# Shaping a nanobody against a Rhodococcus EthD domain-containing protein

The target is an EthD domain-containing protein from Rhodococcus, possibly just one domain of it.

Target sequence: MVKVVALINARADISKKEFSDHWRNVHHDLVWELPGLLRYVQNHALEHTRDWPFDGMAELWFESNKAVSLAFSSPESEPMRADEKNFIGSMNWFLVEEVERRRPNPPFPATRGPR

Starting nanobody: QVQLVESGGALVQPGGSLRLSCAASGFTFKFVSMRWYRQAPGKEREWVAAIDVAGDRATYEDSVKGRFTISRDDARNTVYLQMNSLKPEDTAVYYCAAGILTDDVAVLFSRGFIHWGQGTQVTVSS

Folding the sequences together gives this model.
Amino acid sequence: MVKVVALINARADISKKEFSDHWRNVHHDLVWELPGLLRYVQNHALEHTRDWPFDGMAELWFESNKAVSLAFSSPESEPMRADEKNFIGSMNWFLVEEVERRRPNPPFPATRGPR
Amino acid sequence: QVQLVESGGALVQPGGSLRLSCAASGFTFKFVSMRWYRQAPGKEREWVAAIDVAGDRATYEDSVKGRFTISRDDARNTVYLQMNSLKPEDTAVYYCAAGILTDDVAVLFSRGFIHWGQGTQVTVSS
């Protein structure tokens, strides 16, 4: 299992709302056309008074490095890449391995909550 | 090493048709997805059409859907672009492109896997 993480910023000539709306409603359908894509998650930066370093983060899961290569070299990748120009101003990406951490079983029942 | 040679570009009238060809060598053609791009004067190079390795799936830029058809002949190592109902807006240098599979995913994302031909000029004018 391999995950592609893409860190993206909006084009300078559109609003953050326009960026988010296009990503949610238009670009999403094009990403699902990638062959071998197993899961797709969009992380939209929340409105805030702080200046976030990125406007969003996309996560795409594939079976293997080979599956990523096949997807991004496929004809189905071209409509997606062409549409990126409509809303993405910059994009940086890397491959990750997920390491899930789980709460260990306690020696007796515990309640979740702040103290 | 990778060689792509486009041909068939011409001056045509609006509403006319043209067939572009691209002869490929230096790689195993039947394992490589193929593409056409174009570049109009003063504009960036843009994707036009793509076809998968089996020739079963093709994708098209919206402005050419229904007018252009990409196809491949693996026996001749050749990809084609049939262009019908040509418009002045189709005037551009047309480039054949090979998306050569690589183990280096960073190259795929940077589009370093794309190899280009020299281009062939298509002019649509009265």

The site is a largely helical stretch of the target from Asn65 to Lys85, together with a strand carrying Trp93 and Leu95. The binder's CDR1, CDR2 and neighbouring framework face target Ser73 to Pro79, while its CDR3 loop reaches across target Ser69, Phe72 and Trp93. Residues are numbered sequentially along each chain, not by an antibody scheme.

All structures and outcomes here are computed, not measured in an assay.

## Arg35Asn, Asp52Asn and Phe109Met

The binder bearing Arg35Asn, Asp52Asn and Phe109Met is predicted to stick far worse than the starting design. Binder Arg35 had formed a salt bridge with target Glu78 and hydrogen bonds to the Ser73 and Ser74 backbone, which short, neutral asparagine probably cannot reproduce. Binder Asp52 had touched target Pro75, and binder Phe109 had met target Val4, Phe72 and Trp93. No reliable pose emerges to apportion blame, and the start remains the working design.

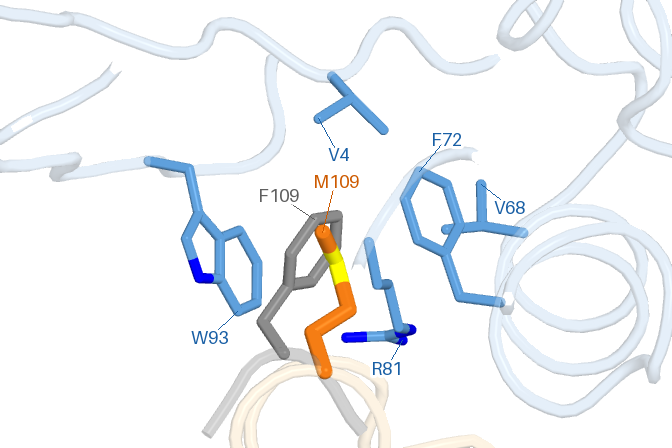
Phe109Met, with the old side chain gray, the new one orange, and target residues including Val4, Phe72 and Trp93 blue. In every panel, a dashed line is a polar contact in that particular model; only those that persist from model to model count as bonds in the text.

## Leu101Tyr and Arg111Lys

For Leu101Tyr with Arg111Lys, predicted binding is down. The tyrosine still lies against target Ser69 and Leu70, and the lysine keeps the salt bridge to target Glu78. Elsewhere, despite some new contacts, binder Asp52 and Thr59 let go of target Pro75, so the cost may lie in a shifted fit. Neither swap is kept.

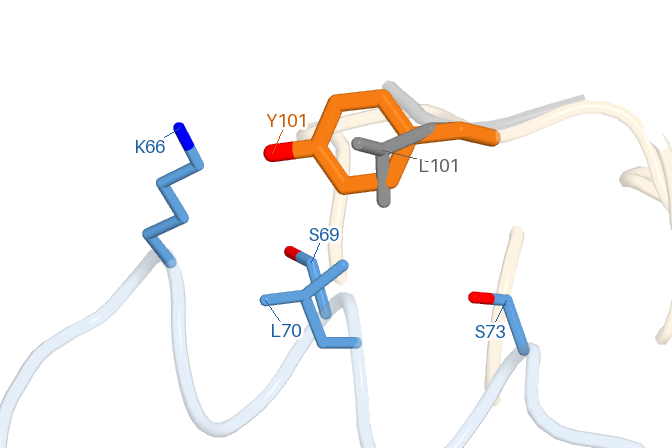
Leu101Tyr beside target Lys66, Ser69, Leu70 and Ser73.

## Thr59Ser and Gly99Arg

Thr59Ser with Gly99Arg gives a predicted affinity loss and is dropped. Binder Thr59 had hydrogen-bonded to the target's Pro75 backbone and rested on Pro75 and Pro79, while binder Gly99 had no stable contact. Losing a methyl group or introducing a long, charged side chain could each hurt, but the pose is too uncertain to tell.

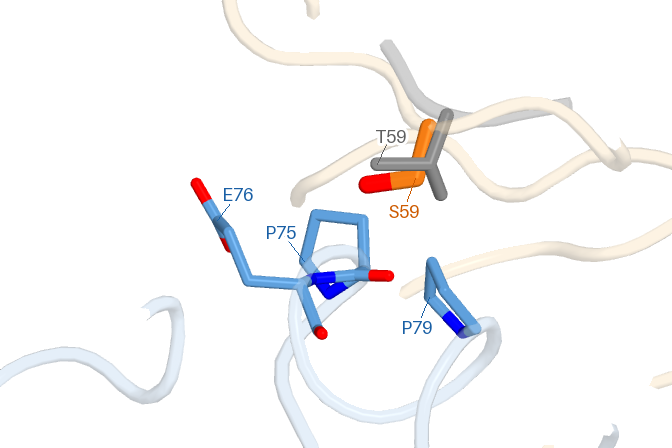
Thr59Ser near target Pro75, Glu76 and Pro79.

## Arg35His and Arg57Ser

Relative to the working design, Arg35His with Arg57Ser is expected to bind far worse. The arginines had formed salt bridges with target Glu78 and Glu76, respectively. There is no dependable pose, but serine and a mostly neutral histidine seem poor partners for this acidic patch. Both arginines stay.

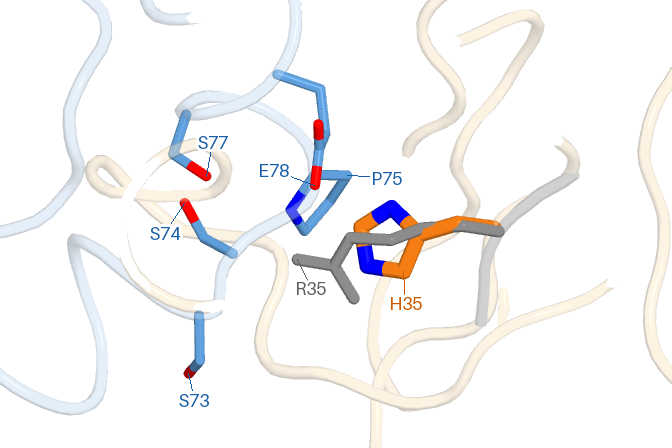
Arg35His, overlaid on the earlier pose, near target Ser73, Ser74 and Glu78.

## Asp52Ser and Phe109Leu

With Asp52Ser and Phe109Leu, the binder's modelled hold is stronger. Serine keeps the contact with target Pro75 and removes a negative charge near an acidic surface. Leucine gives up target Val4 but still meets Phe72 and Trp93, and its backbone now hydrogen-bonds to Trp93. Either swap could account for the gain, and both enter the working design.

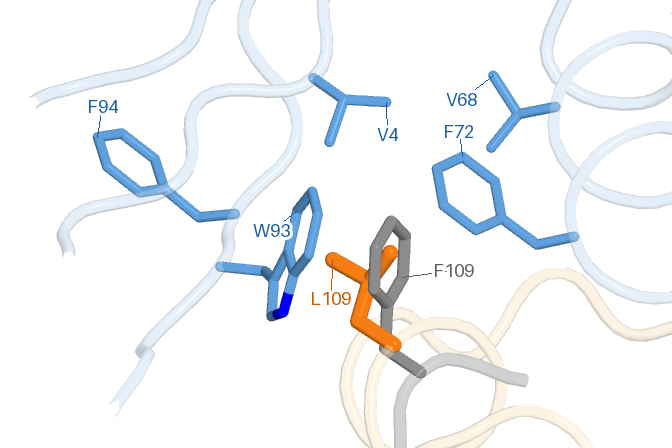
Phe109Leu among target Val4, Val68, Phe72, Trp93 and Phe94.

## Leu101Val and Asp103Glu

The binder bearing Leu101Val and Asp103Glu is predicted to stick about as well as the working design. Where leucine lay against target Ser69 and Leu70, the shorter valine only grazes Ser69 and Ser73. The glutamate brushes target Ser69, whereas aspartate had no regular partner. The pair is not carried forward.

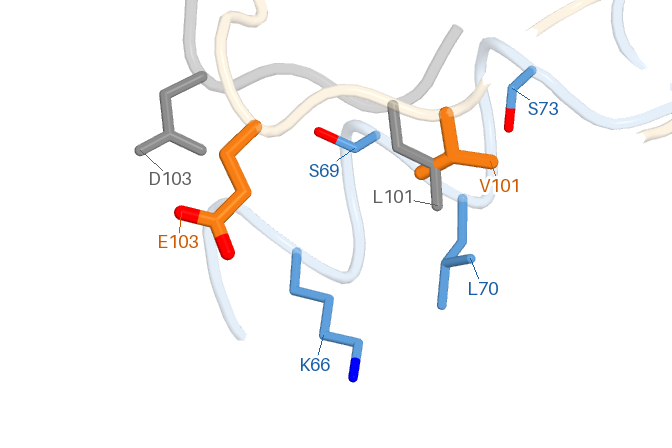
Leu101Val and Asp103Glu beside target Lys66, Ser69, Leu70 and Ser73.

## Arg35Thr, Arg57Lys and Phe113Arg

For Arg35Thr, Arg57Lys and Phe113Arg, computed binding is sharply down, and all are discarded. No trustworthy pose results. Lysine could in principle preserve the salt bridge to target Glu76, and binder Phe113 had only skimmed target Glu78. Suspicion therefore falls on threonine, which lacks the charge and reach of binder Arg35, though that swap is not isolated.

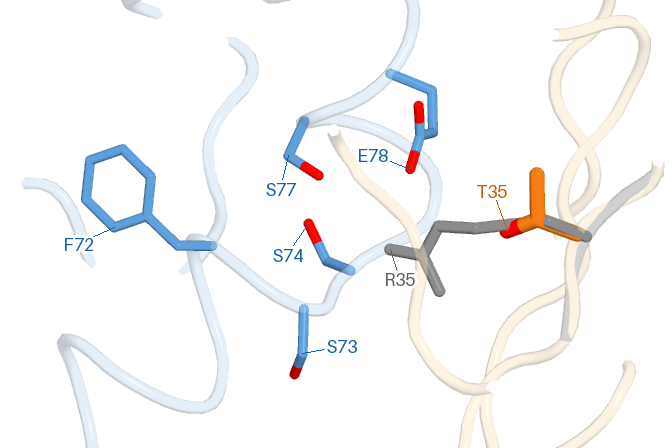
Arg35Thr, overlaid on the earlier pose, near target Ser73, Ser74 and Glu78.

## Phe29Glu and Phe31Ile

Phe29Glu with Phe31Ile brings a predicted affinity gain. Neither CDR1 position makes lasting contact with the target before or after, so direct contacts do not explain it. The loops may settle differently: binder Val32 now touches target Ser73, and the backbone of binder Ile100 hydrogen-bonds to that same serine. Both swaps join the working design.

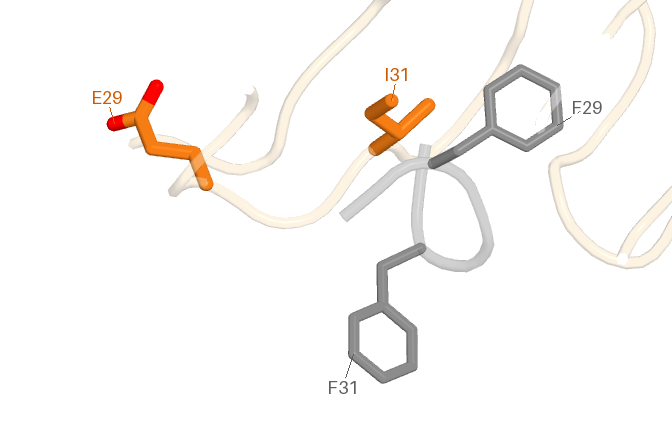
Phe29Glu and Phe31Ile, with the old binder overlaid on the new pose and no target residue close enough to draw.

## Ala50Trp, Ser52Leu and Ser110Trp

Relative to the working design, Ala50Trp, Ser52Leu and Ser110Trp together are expected to bind far worse. The small binder residues Ala50 and Ser52 had both sat against target Pro75, while binder Ser110 had no consistent partner. Crowding around the proline is plausible, though the variant cannot be placed reliably. None is kept.

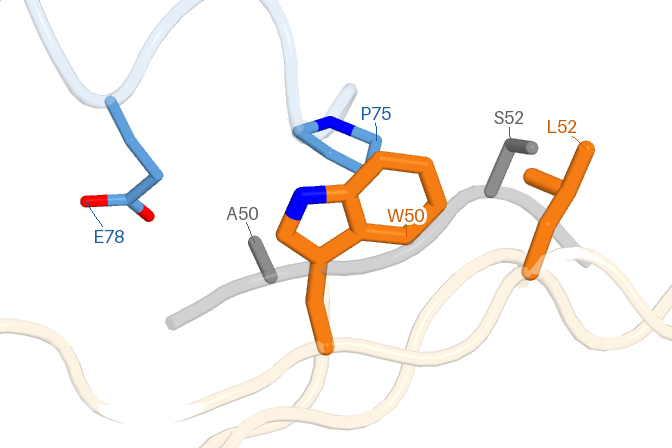
Ala50Trp and Ser52Leu beside target Pro75 and Glu78.

## Ser52Leu and Leu109Trp

With Ser52Leu and Leu109Trp, the modelled hold is far weaker, and the pair is dropped. Binder Ser52 had touched target Pro75, and binder Leu109 had leaned on target Trp93. The new pose is unresolved. Leucine at binder position 52 again accompanies a large loss, but the bulky tryptophan could also be responsible.

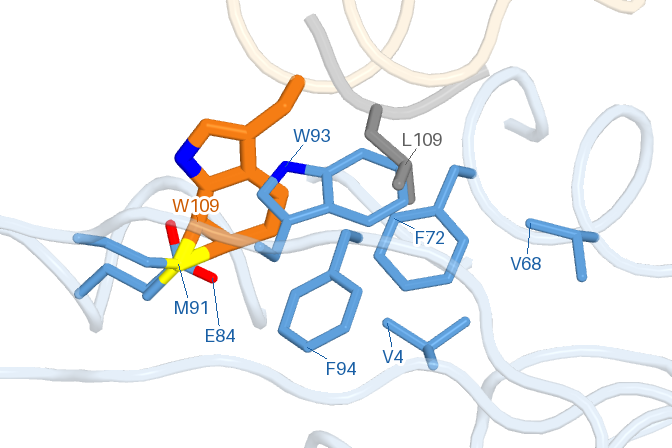
Leu109Trp among target residues including Phe72, Met91 and Trp93.

## Arg57Gln and Arg111Lys

The binder bearing Arg57Gln and Arg111Lys is predicted to stick worse than the working design. Neutral glutamine loses the salt bridge to target Glu76 and only brushes the surface. Binder Arg111, which by now rests on target Arg81 and pairs with Glu84, gives way to a lysine with no stable contact. Binder Thr59 also loses its hydrogen bond to target Pro75. These lost polar links probably explain the decline, and both arginines stay.

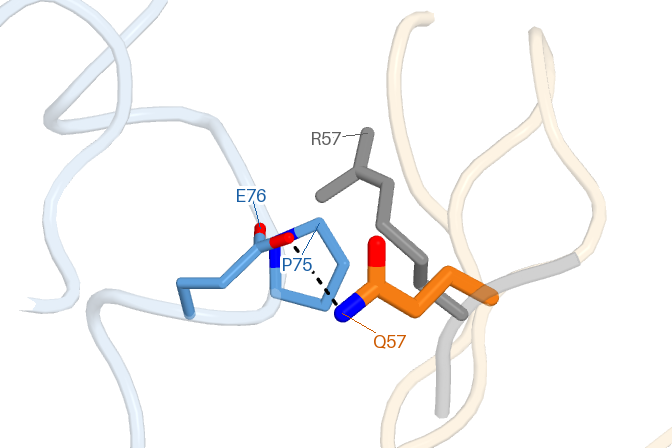
Arg57Gln beside target Pro75 and Glu76.

## Ser33Glu, Leu101Met and Phe113Val

For Ser33Glu, Leu101Met and Phe113Val, predicted binding is steeply down. Binder Ser33 had hydrogen-bonded to the target's Ser73 backbone, whereas glutamate presses a negative charge against target Glu78. Binder Arg35 loses its bonds to the target backbone, and binder Tyr37 its bond to target Glu78, suggesting that repulsion disrupts the network. The methionine keeps target Ser69 and Leu70 but loses Lys66, and the valine makes no lasting contact. All are discarded.

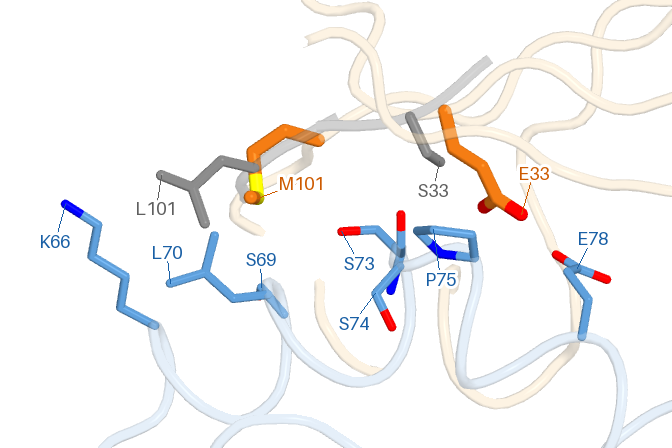
Ser33Glu and Leu101Met with target residues including Ser69, Leu70, Pro75 and Glu78.

## Ile51Leu and Leu108Ala

Ile51Leu with Leu108Ala leaves predicted affinity about level. Binder position 51 only grazes target Pro75 either way. The alanine loses target Val68, keeps Ser69 and gains a hydrogen bond from its backbone to target Arg81. Binder Val105 picks up target Asn65 and Val68, perhaps compensating. The working design stays as it is.

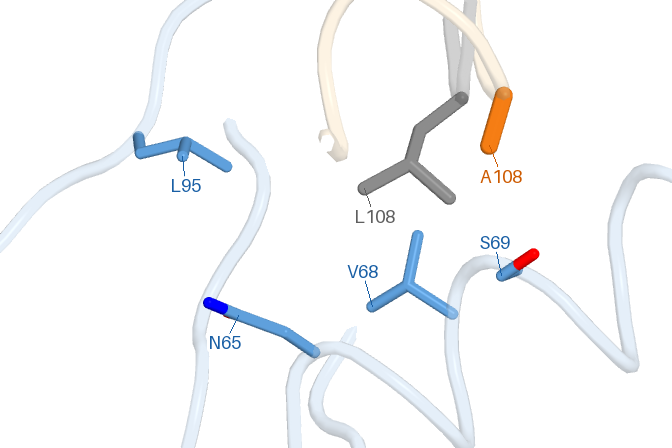
Leu108Ala near target Asn65, Val68, Ser69 and Leu95.

## Val32Ala and Gly112Ser

Relative to the working design, Val32Ala with Gly112Ser is expected to bind worse. Valine had covered target Leu70 and Ser73, whereas alanine hardly reaches Ser73, and binder Ile100 loses its backbone bond there. Binder position 112 has no regular contact either way, though replacing a flexible glycine could alter the loop. A looser fit around target Ser73 is a likely cause, and neither swap is kept.

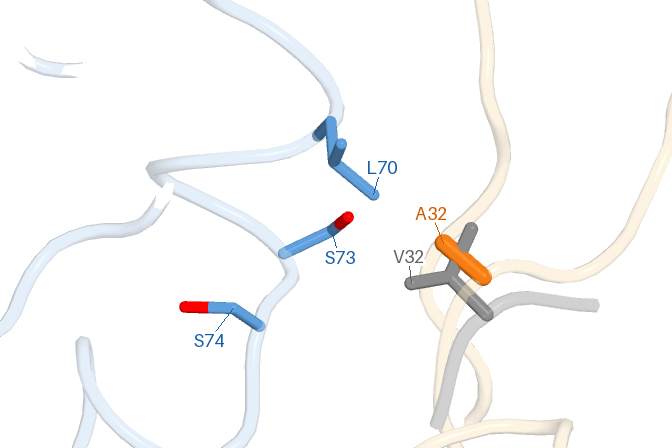
Val32Ala beside target Leu70, Ser73 and Ser74.

## Gly99Ala, Ile100Val and Asp103Glu

With Gly99Ala, Ile100Val and Asp103Glu, the modelled hold is stronger. Alanine settles against target Ser73, which glycine had only skimmed, and valine preserves the backbone hydrogen bond to it. Where aspartate had brushed target Asn65, glutamate lies against Lys66, though without a salt bridge. Binder Arg35 and Phe113 also gain contacts with target Phe72. No single swap can take the credit, and all are carried forward.

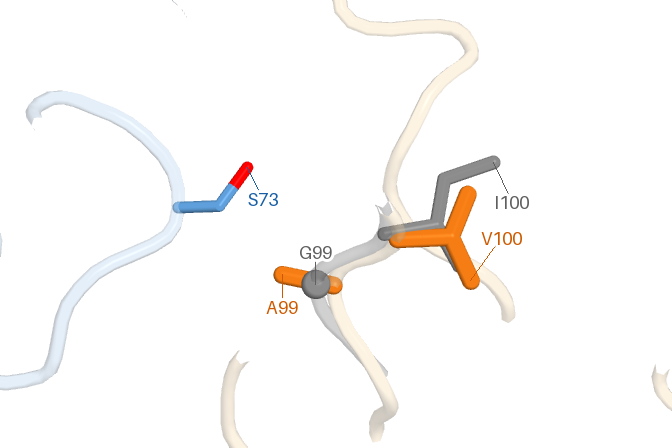
Ile100Val and Gly99Ala beside target Ser73.

## What this target wants from a binder

The best design overall carries Phe29Glu, Phe31Ile, Asp52Ser, Gly99Ala, Ile100Val, Asp103Glu and Phe109Leu. It is predicted to bind far better than the start, with a confidently modelled interface.

Final sequence: QVQLVESGGALVQPGGSLRLSCAASGFTEKIVSMRWYRQAPGKEREWVAAISVAGDRATYEDSVKGRFTISRDDARNTVYLQMNSLKPEDTAVYYCAAAVLTEDVAVLLSRGFIHWGQGTQVTVSS

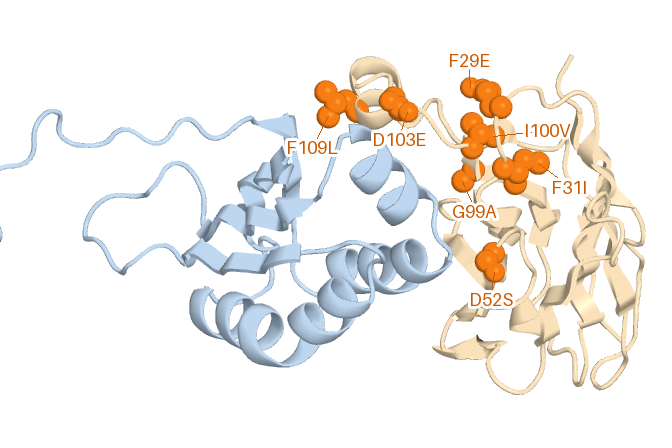
The whole final complex, with the target pale blue, the binder pale orange and side chains that differ from the start as orange spheres.

The predictions favor a polar core in which binder Ser33, Arg35 and Tyr37 engage target Glu78 and the backbone around Ser73, while binder Arg57 pairs with target Glu76. Around target Pro75 and Pro79, they favor small side chains at binder positions 50 and 52, alongside Trp47 and Thr59. Binder Val32, Ala99 and the Val100 backbone fit closely around target Ser73, and a medium hydrophobic residue, binder Leu109, suits target Trp93. Binder positions 101 and 108 appear to tolerate smaller side chains.

Because the swaps come in groups, the cautions are inferences. The predictions argue against replacing binder Arg35, Arg57 or Arg111, placing an acid at position 33, or putting large side chains at positions 50, 52 and 99 or tryptophan at 109.